Designing an antibody Fv against a DUF4307 domain-containing protein

How does an antibody hold on to exposed beta strands where small hydrophobic side chains sit among charged and polar ones? It has to cover the greasy parts while leaving the polar groups with either water or a partner. That is the problem posed by our target, a DUF4307 domain-containing protein from the Terrabacteria group. All the structures and outcomes here are computed predictions, and none has been measured.

Here is the target: MFTVWVIWAGPGQTSHGLDTDDVGYEVVSAHRTVVHTQVSVDPGTTAKCAVQVLDKSYTIVGWKEIRVPASDQRTRSITTPVNTVSRGVTGLIHDCWVP

And here is the starting Fv: VH: QVQLVQSGAEVKKPGASVKVSCKASGYDFTDYYMNWVRQAPGQGLEWMGEIDPDDGDTYYDEKFQGRVTMTRDTSISTAYMELSRLRSDDTAVYYCARLGDDDFISLEYWGQGTTVTVSS VL: DIQMTQSPSFLSASVGDRVTITCRASQSFSNSLAWYQQKPEKAPKRLIYKASNLASGVPSRFSGSGSGTEFTLTISSLQPEDFATYYCQQFGDKGYTFGQGTKLEIK

The two are predicted to dock like this:
């Protein structure tokens, strides 16, 4: 059995209460994957995240940097369409930071 | 409320170029891909390509590769589509369209359309 | 690449009729299919997304179904404002592909 949790290991616990959770993804075609994430950060803080799509060989085939705007809510649900150069098999956050 | 307002009608001669604008309002312009779709008189819808307004990355339908250029100016929330070496069969209504919030795949918001007439 | 074929290309019907329009793909793809309504001199309006989800503000007499290679749009009780051209659309490996359209006219 293979789980998404093993792939996700690493980021999320940083300054400003920054945390991430990979909710899921939908592979639409060989050209696009839609990635669903939750990003938590202290209210009023703007963050940036890199969202990635990997192929079956774990090569990055898609990459999108997004801005997480300041909000009254700590946890923000973000959906990111990522164009890919070839068919992906998973979509997740690569990293987030406070600029 | 989300609105896409396009530039006015154009009349061009064969061989010329046309540049159509699409001004967006009511949302963060860089958060959603913008698409261009055309419709020749009495014909169906034909997708031309898309642009990511955040970084300017584009993906064109093969039919238009080499003749179409899609750009944007994020300071005025405006997308552009330029079609060069116009032919009479490029006569069409050209639409800009934005992805929907619900699926980020289908085209929920559409501009009013820009009529481009190419005649000799 | 994926070709989309709608049937019928033309349909004549009366107010109150149940109408079904079919969209067939040349090969199976994700259920990312959408349906649009277009009236003369107007931009298309999205009715259905992801094959079966009703878009905001669209009357409940519209419904979508299907998966794989065959998708349908159904209008359960046709109203005067429903006479228009209908398009299916999907996002494939080469970008967006629209069906050729189905013109629905009053009988």
């Amino acid at each position: 059995m293979f789980t998404v949790w093993v792939i996700w290991a690493g980021p999320g616990q940083t300054s400003h209460g920054l945390d991430t959770d990979d909710v899921g993804y939908e592979v639409v075609s060989a050209h696009r994957t839609v990635v669903h994430t939750q990003v938590s950060v202290d209210p009023g803080t703007t963050a940036k995240c890199a969202v990635q799509v990997l192929d079956k060989s774990y090569t990055i085939v898609g990459w999108k940097e997004i801005r997480v705007p300041a909000s009254d809510q700590r946890t923000r649900s973000i959906t990111t369409p990522v164009n890919t150069v070839s068919r992906g098999v998973t979509g997740l956050i690569h990293d987030c930071w406070v600029p | 409320q989300v609105q896409l307002v396009q530039s006015g009608a154009e009349v061009k001669k064969p061989g010329a170029s046309v540049k159509v604008s699409c001004k967006a309002s009511g949302y963060d312009f860089t958060d959603y891909y913008m698409n261009w779709v055309r419709q020749a008189p009495g014909q169906g819808l034909e997708w031309m390509g898309e642009i990511d307004p955040d970084d300017g990355d584009t993906y064109y339908d093969e039919k238009f590769q080499g003749r179409v250029t899609m750009t944007r100016d994020t300071s005025i929330s405006t997308a552009y589509m330029e079609l060069s070496r116009l032919r009479s069969d490029d006569t069409a209504v050209y639409y800009c369209a934005r992805l929907g919030d619900d699926d980020f795949i289908s085209l929920e918001y559409w501009g009013q359309g820009t009529t481009v007439t190419v005649s000799s | 690449d994926i070709q989309m074929t709608q049937s019928p290309s033309f349909l004549s019907a009366s107010v109150g009729d149940r109408v079904t329009i079919t969209c067939r793909a040349s090969q199976s793809f994700s259920n990312s299919l959408a349906w649009y309504q277009q009236k003369p001199e107007k931009a298309p309006k999205r009715l259905i997304y992801k094959a079966s989800n009703l878009a905001s503000g669209v009357p409940s007499r519209f419904s979508g179904s299907g998966s794989g290679t065959e998708f349908t749009l159904t209008i359960s009780s046709l109203q005067p404002e429903d006479f228009a051209t209908y398009y299916c659309q999907q996002f494939g490996d080469k970008g967006y592909t629209f069906g050729q359209g189905t013109k629905l006219e009053i009988k």

Numbering runs sequentially along each chain rather than by an antibody scheme. Binder residues are marked heavy or light, and unmarked residues belong to the target.

At the start, heavy Y33 lies against R32, P81 and N83 and hydrogen bonds to the P81 backbone. Heavy E50 forms a salt bridge with R32, while heavy D52 and heavy D54 pair with K64. Heavy F104 covers V34, T79 and P81, and light F91 rests on V28 and R32. Each new design is built on, and compared with, the best so far, which we call the working design.

1. We begin with heavy Y59L + heavy F104L, and the design is predicted to bind more weakly. Heavy Y59, in CDR-H2, lies against H31, and heavy F104, in CDR-H3, covers the patch around V34. With both leucines, the antibody cannot be placed reliably. Leucine may be a poor substitute for a flat ring at either position, but we cannot tell which.

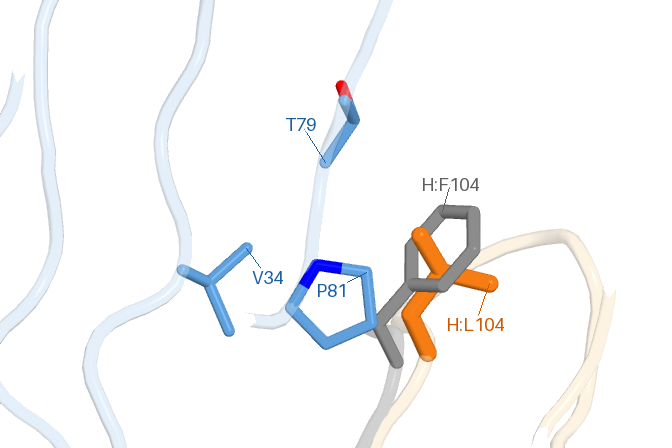
Heavy F104L beside V34, T79 and P81, with the old side chain gray, the new one orange and target residues blue. Throughout, dashed lines are the polar contacts of just the one model drawn; the text counts only contacts that most of the models share.

2. Next comes heavy F104S alone, which is predicted to bind far more weakly. The phenylalanine's contacts with V34, T79 and P81 give way to an uncertain binding arrangement. A small polar serine probably offers too little to this largely nonpolar patch.

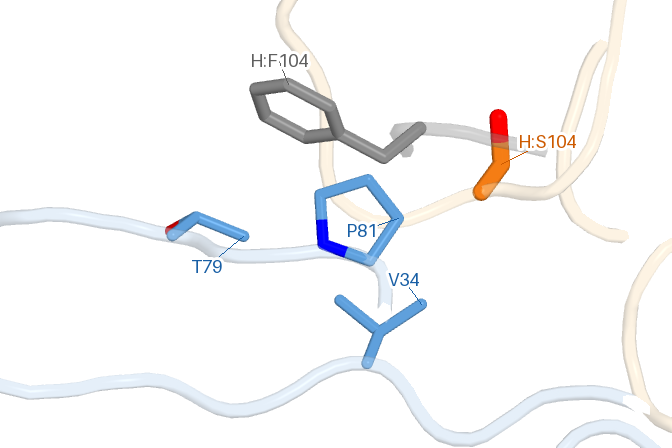
Heavy F104S laid onto the earlier pose, with V34, T79 and P81.

3. With heavy M34L + light F29V, predicted binding is about the same. These positions, in CDR-H1 and CDR-L1, make no lasting contact with the target before or after. Light S30 loses its hydrogen bond to the V28 backbone, apparently at little cost. We keep the starting sequence.

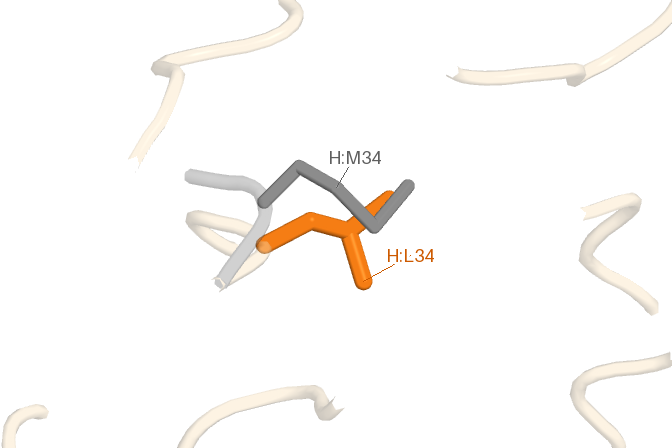
Heavy M34L, with no target residue close enough to draw.

4. Heavy Y33I, in CDR-H1, is predicted to bind about as tightly as the working design. Isoleucine only grazes R32 and N83, giving up the tyrosine's packing and hydrogen bond at P81. The antibody shifts: light Y96 now touches and hydrogen bonds to S29, while light S30 releases V28. The new contacts may offset the losses, but the mutation is not kept.

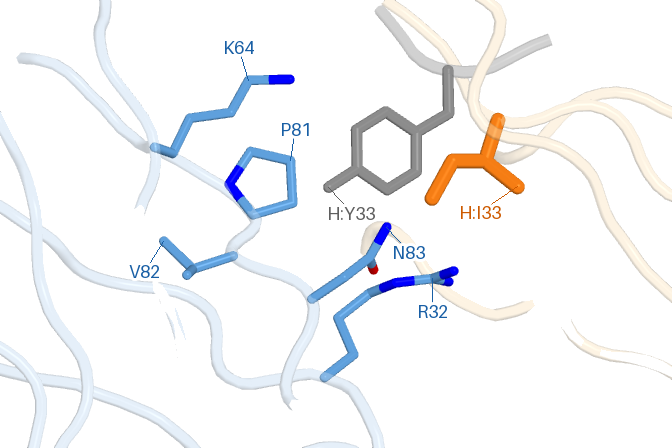
Heavy Y33I among R32, K64, P81, V82 and N83.

5. Now take heavy L99R + heavy I105L, both in CDR-H3. This design is predicted to bind far more weakly. Heavy L99 brushes R32 and P81, and heavy I105 sits on V28, whereas the variant has no dependable placement. An arginine near R32 could be repelled, and leucine could fit V28 less well; either may contribute.

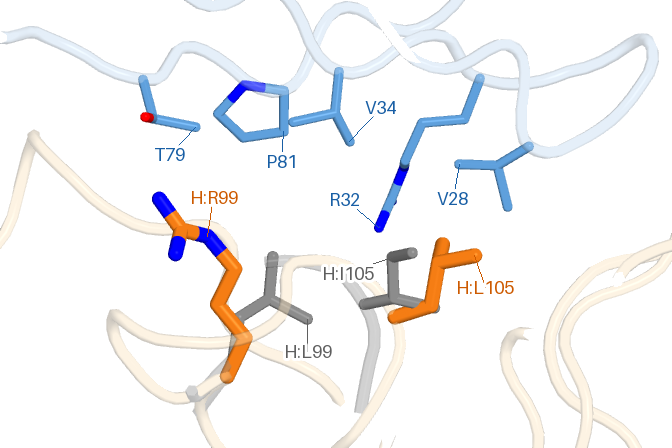
Heavy L99R + heavy I105L laid onto the earlier pose, with V28, R32, V34, T79 and P81.

6. Heavy D28I + light G92N gives a design predicted to bind more tightly. Heavy position 28, in CDR-H1, has no steady contact in either form. In CDR-L3, light G92's backbone hydrogen bond to S29 becomes a glancing touch from asparagine, and light S30 loses its bond to V28. These contacts do not explain the gain. Both mutations enter the working design.

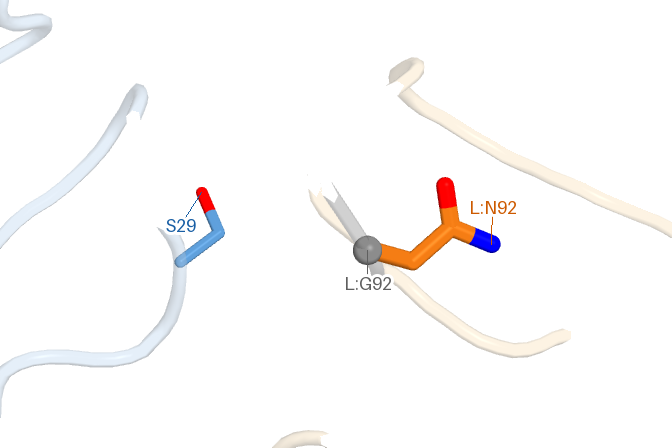
Light G92N next to S29.

7. Heavy E108D shortens an acidic side chain in CDR-H3, and the result is predicted to bind more tightly. Neither residue engages the target steadily. Elsewhere, heavy F104 picks up packing on V34, also seen at the start, while heavy Y33 loses a hydrogen bond to the N83 backbone and light K50 its salt bridge with E26. The benefit may be indirect, through loop shape. We carry it forward.

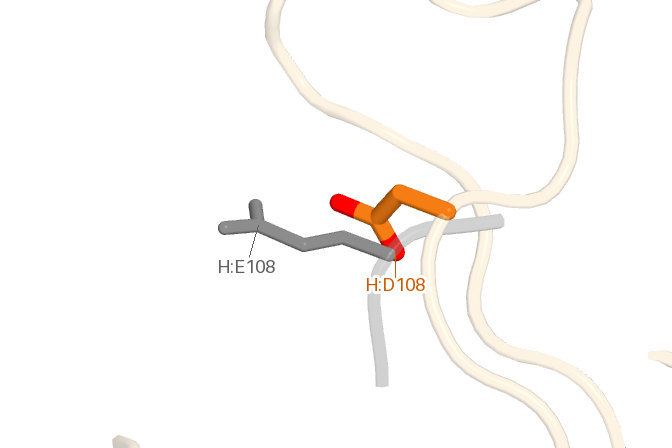
Heavy E108D, with no target residue near enough to show.

8. What about light D93Q? It is predicted to bind more weakly. In the working design, this CDR-L3 aspartate rests on A30, hydrogen bonds to its backbone and forms a salt bridge with R87. Neutral glutamine lies against H31 instead, and the antibody shifts. New polar contacts form with K64 and the V28 backbone, but heavy Y33, heavy Y59 and light F91 each lose packing. The charge may help hold the antibody in register.

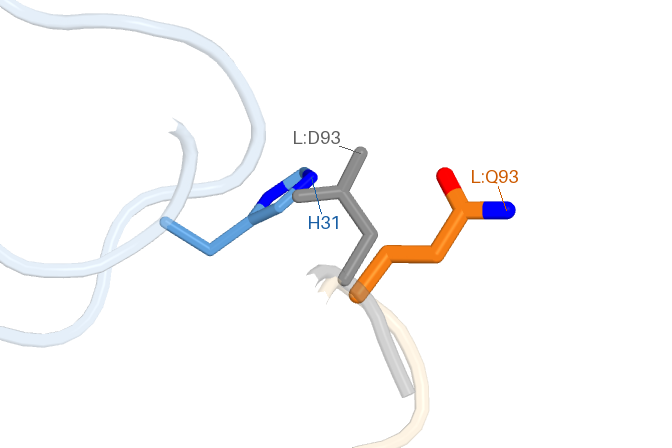
Light D93Q near H31, with the old binder laid onto the new pose.

9. The combination heavy Y33M + light F91Y is predicted to bind more weakly. Methionine lies on P81 and N83 but lacks the tyrosine's contact with R32 and its hydrogen bond to P81. At light position 91, in CDR-L3, either ring covers V28, S29 and R32. That points toward the heavy mutation as the cause, although this design does not isolate it.

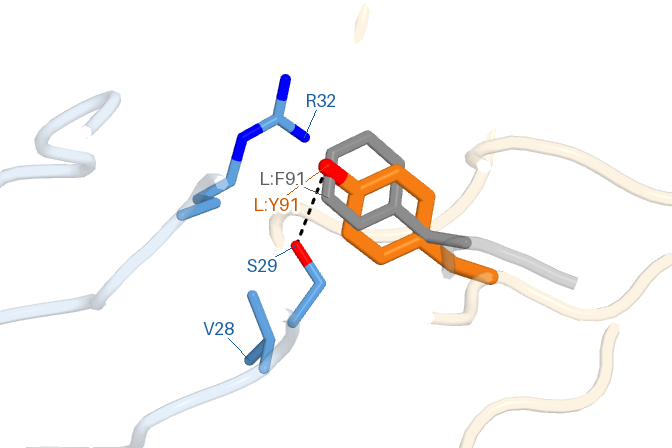
Light F91Y with V28, S29 and R32.

10. Heavy Y33K leaves predicted binding essentially unchanged. Lysine keeps the packing on P81, while the R32 contact and the hydrogen bond to the P81 backbone disappear. Its long hydrocarbon stem may stand in for part of the ring, which suggests that the hydrogen bond is dispensable. The working design retains tyrosine.

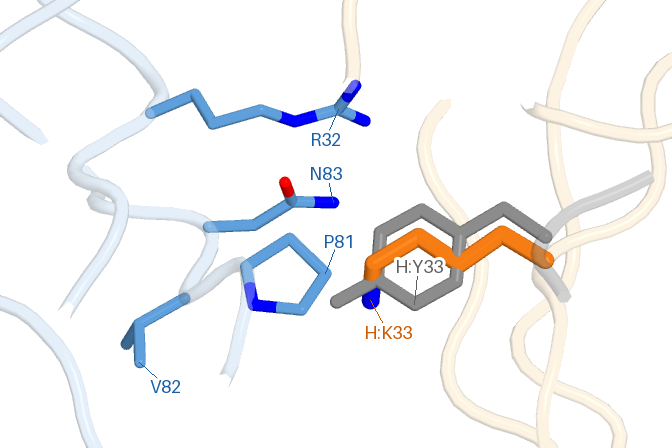
Heavy Y33K beside R32, P81, V82 and N83.

11. With heavy D54G + light D93G, the antibody is predicted to bind far more weakly. Heavy D54, in CDR-H2, by now only skims K64 and E65, whereas light D93 holds A30 and R87. The double glycine has no reliable binding arrangement. Removing acids near basic target residues may be responsible, and glycine could also loosen both loops.

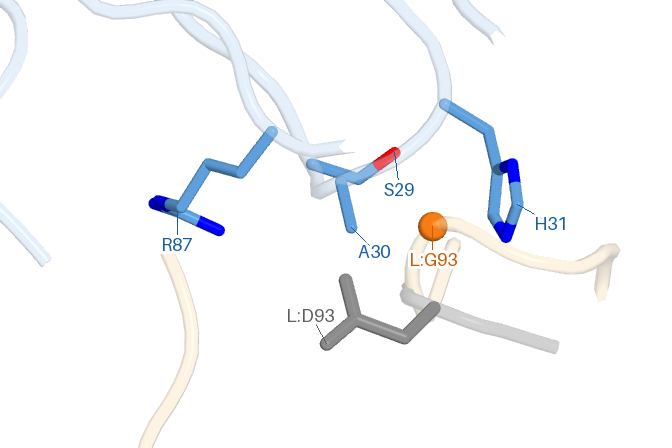
Light D93G laid onto the earlier pose, with S29, A30, H31 and R87.

12. Our next design, heavy Y33V + light F91M, is predicted to bind much more weakly. Valine makes no steady contact where tyrosine reaches R32 and P81. Methionine keeps S29 and R32 but loses V28. The antibody also shifts, and light D93 lets go of A30 and R87. Reduced packing from both chains seems to unsettle neighboring contacts too.

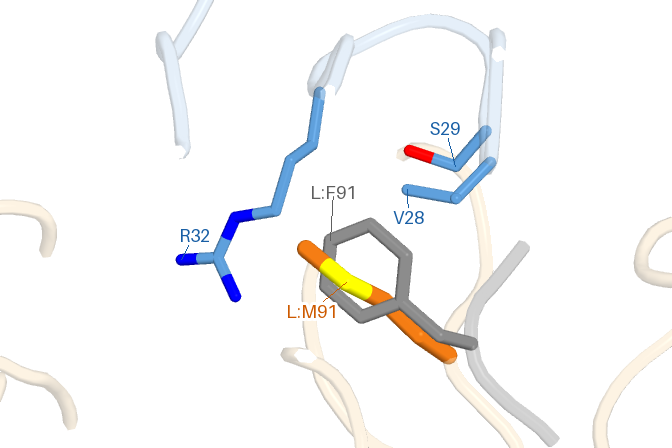
Light F91M with V28, S29 and R32.

13. Heavy F104P puts a proline into CDR-H3, and it is predicted to bind more tightly. Proline gives up T79 but preserves the packing on V34 and P81 and the backbone hydrogen bond to R32. Meanwhile heavy D31 gains a salt bridge with R67, heavy Y33 reaches K64, and heavy L99 settles on P81. Unlike serine, proline offers a nonpolar ring, and it may also stiffen the loop in a useful shape. This becomes the working design.

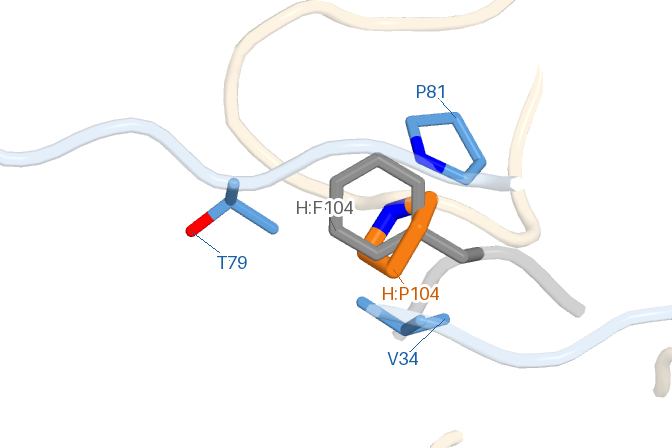
Heavy F104P beside V34, T79 and P81.

14. Then comes heavy Y33A, predicted to bind far more weakly. Tyrosine here spans R32, K64, P81 and N83 and hydrogen bonds to the P81 backbone; alanine maintains none of this. Since isoleucine and lysine are tolerated in earlier backgrounds, the position probably needs enough side chain to reach the target, more than it needs an aromatic ring.

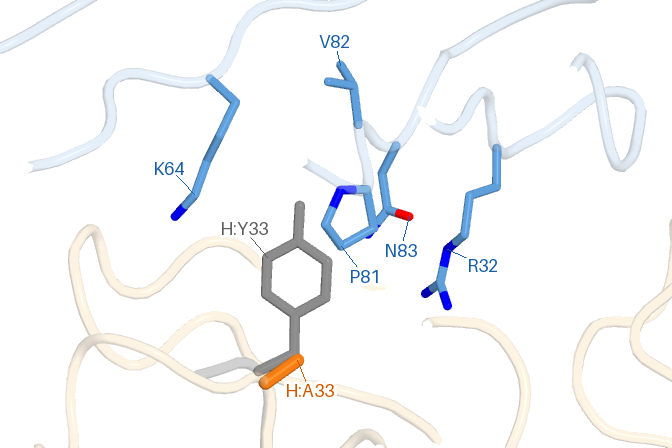
Heavy Y33A among R32, K64, P81, V82 and N83.

15. In CDR-L3, light F91S + light D93W is predicted to bind far more weakly. The original residues cover S29, R32 and A30 and pair with R87, but the variant cannot be positioned with confidence. Serine removes a broad packing surface, and tryptophan puts bulk where there was a small acid. Either could account for the drop.

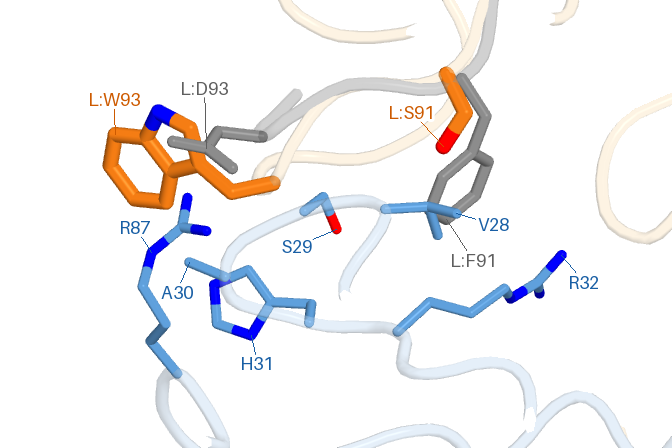
Light F91S + light D93W laid onto the earlier pose, with V28, S29, A30, H31, R32 and R87.

16. When we make heavy D31E + heavy P104N, the design is predicted to bind much more weakly. Heavy D31, in CDR-H1, pairs with R67, and heavy P104 lies on V34 and P81; the variant yields no trustworthy contacts. Asparagine, like serine, may be too polar for that patch, though the longer acid could share the blame.

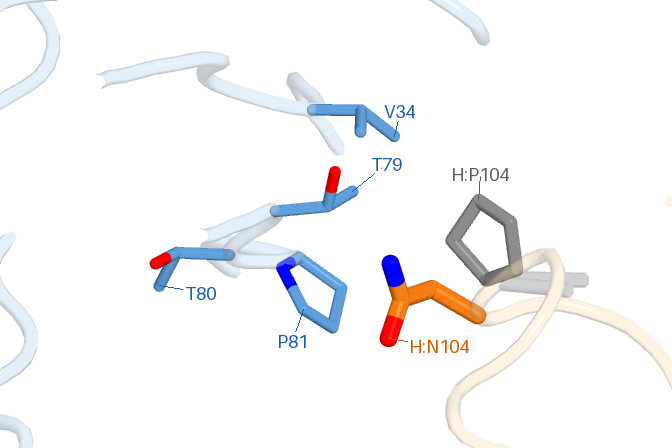
Heavy P104N laid onto the earlier pose, with V34, T79, T80 and P81.

17. Consider heavy D54E + light N92S, which is predicted to bind more weakly. Glutamate trades the aspartate's faint contact with K64 and E65 for a salt bridge with K48. Serine, like asparagine, just brushes S29. The contacts leave the loss unexplained, and they remind us that a new salt bridge does not guarantee a better design.

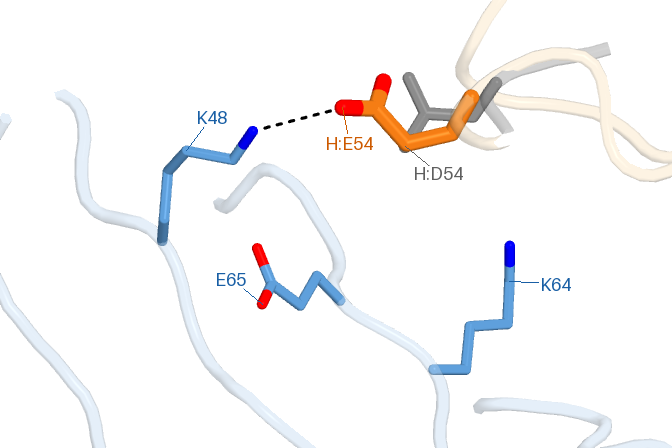
Heavy D54E with K48, K64 and E65.

18. Heavy D55N + light F91Y is predicted to bind more tightly. Heavy position 55, in CDR-H2, loses a charge but has no steady contact either way. Light Y91 keeps the phenylalanine's hold on S29 and R32 and adds V28, while heavy Y33 gains a hydrogen bond to the N83 backbone. The wider packing may help, but light F91Y also appears in design 9, with the opposite outcome, and neither mutation is tested alone. We keep both.

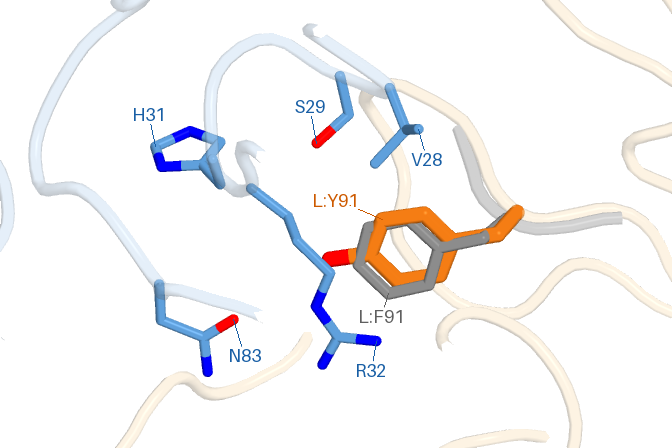
Light F91Y among V28, S29, H31, R32 and N83.

That last design is the best overall, and it is predicted to bind far more tightly than the start. It carries heavy D28I + heavy D55N + heavy F104P + heavy E108D + light F91Y + light G92N.

Here is its sequence: VH: QVQLVQSGAEVKKPGASVKVSCKASGYIFTDYYMNWVRQAPGQGLEWMGEIDPDNGDTYYDEKFQGRVTMTRDTSISTAYMELSRLRSDDTAVYYCARLGDDDPISLDYWGQGTTVTVSS VL: DIQMTQSPSFLSASVGDRVTITCRASQSFSNSLAWYQQKPEKAPKRLIYKASNLASGVPSRFSGSGSGTEFTLTISSLQPEDFATYYCQQYNDKGYTFGQGTKLEIK

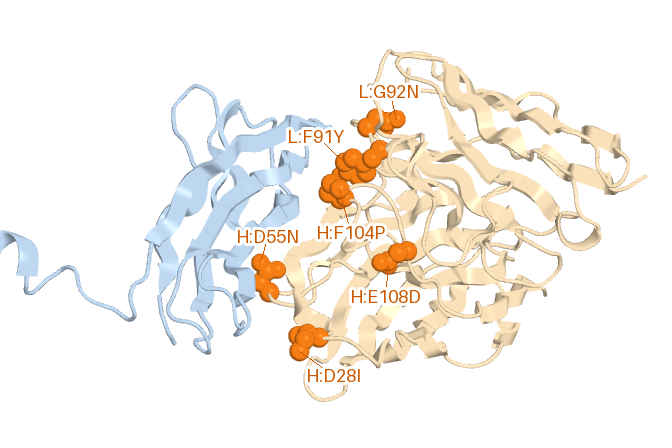
The whole final complex, with the target pale blue, the binder pale orange and side chains that differ from the start as orange spheres.

So what does this target want? The predictions favor nonpolar cover over V28, V34 and P81. Proline does best among the residues tried at heavy 104, supported by heavy L99 and heavy I105. Light 91 suits an aromatic ring across V28, S29 and R32. Heavy 33 needs reach: tyrosine makes the broadest contact, although isoleucine and lysine are tolerated.

Around that packing, the predictions favor acids facing the target's basic residues. The clearest case is light D93 with R87. Heavy E50 with R32, heavy D52 with K64 and heavy D31 with R67 follow the same pattern, though none is tested alone. Positions without direct contact, such as heavy 108, can matter too.

What they disfavor is alanine at heavy 33, a small polar residue at heavy 104, and loss of the acid at light 93. With less certainty, because the mutations come in pairs, they also argue against removing the ring at light 91 or heavy 59, and against placing arginine at heavy 99, beside the target's R32.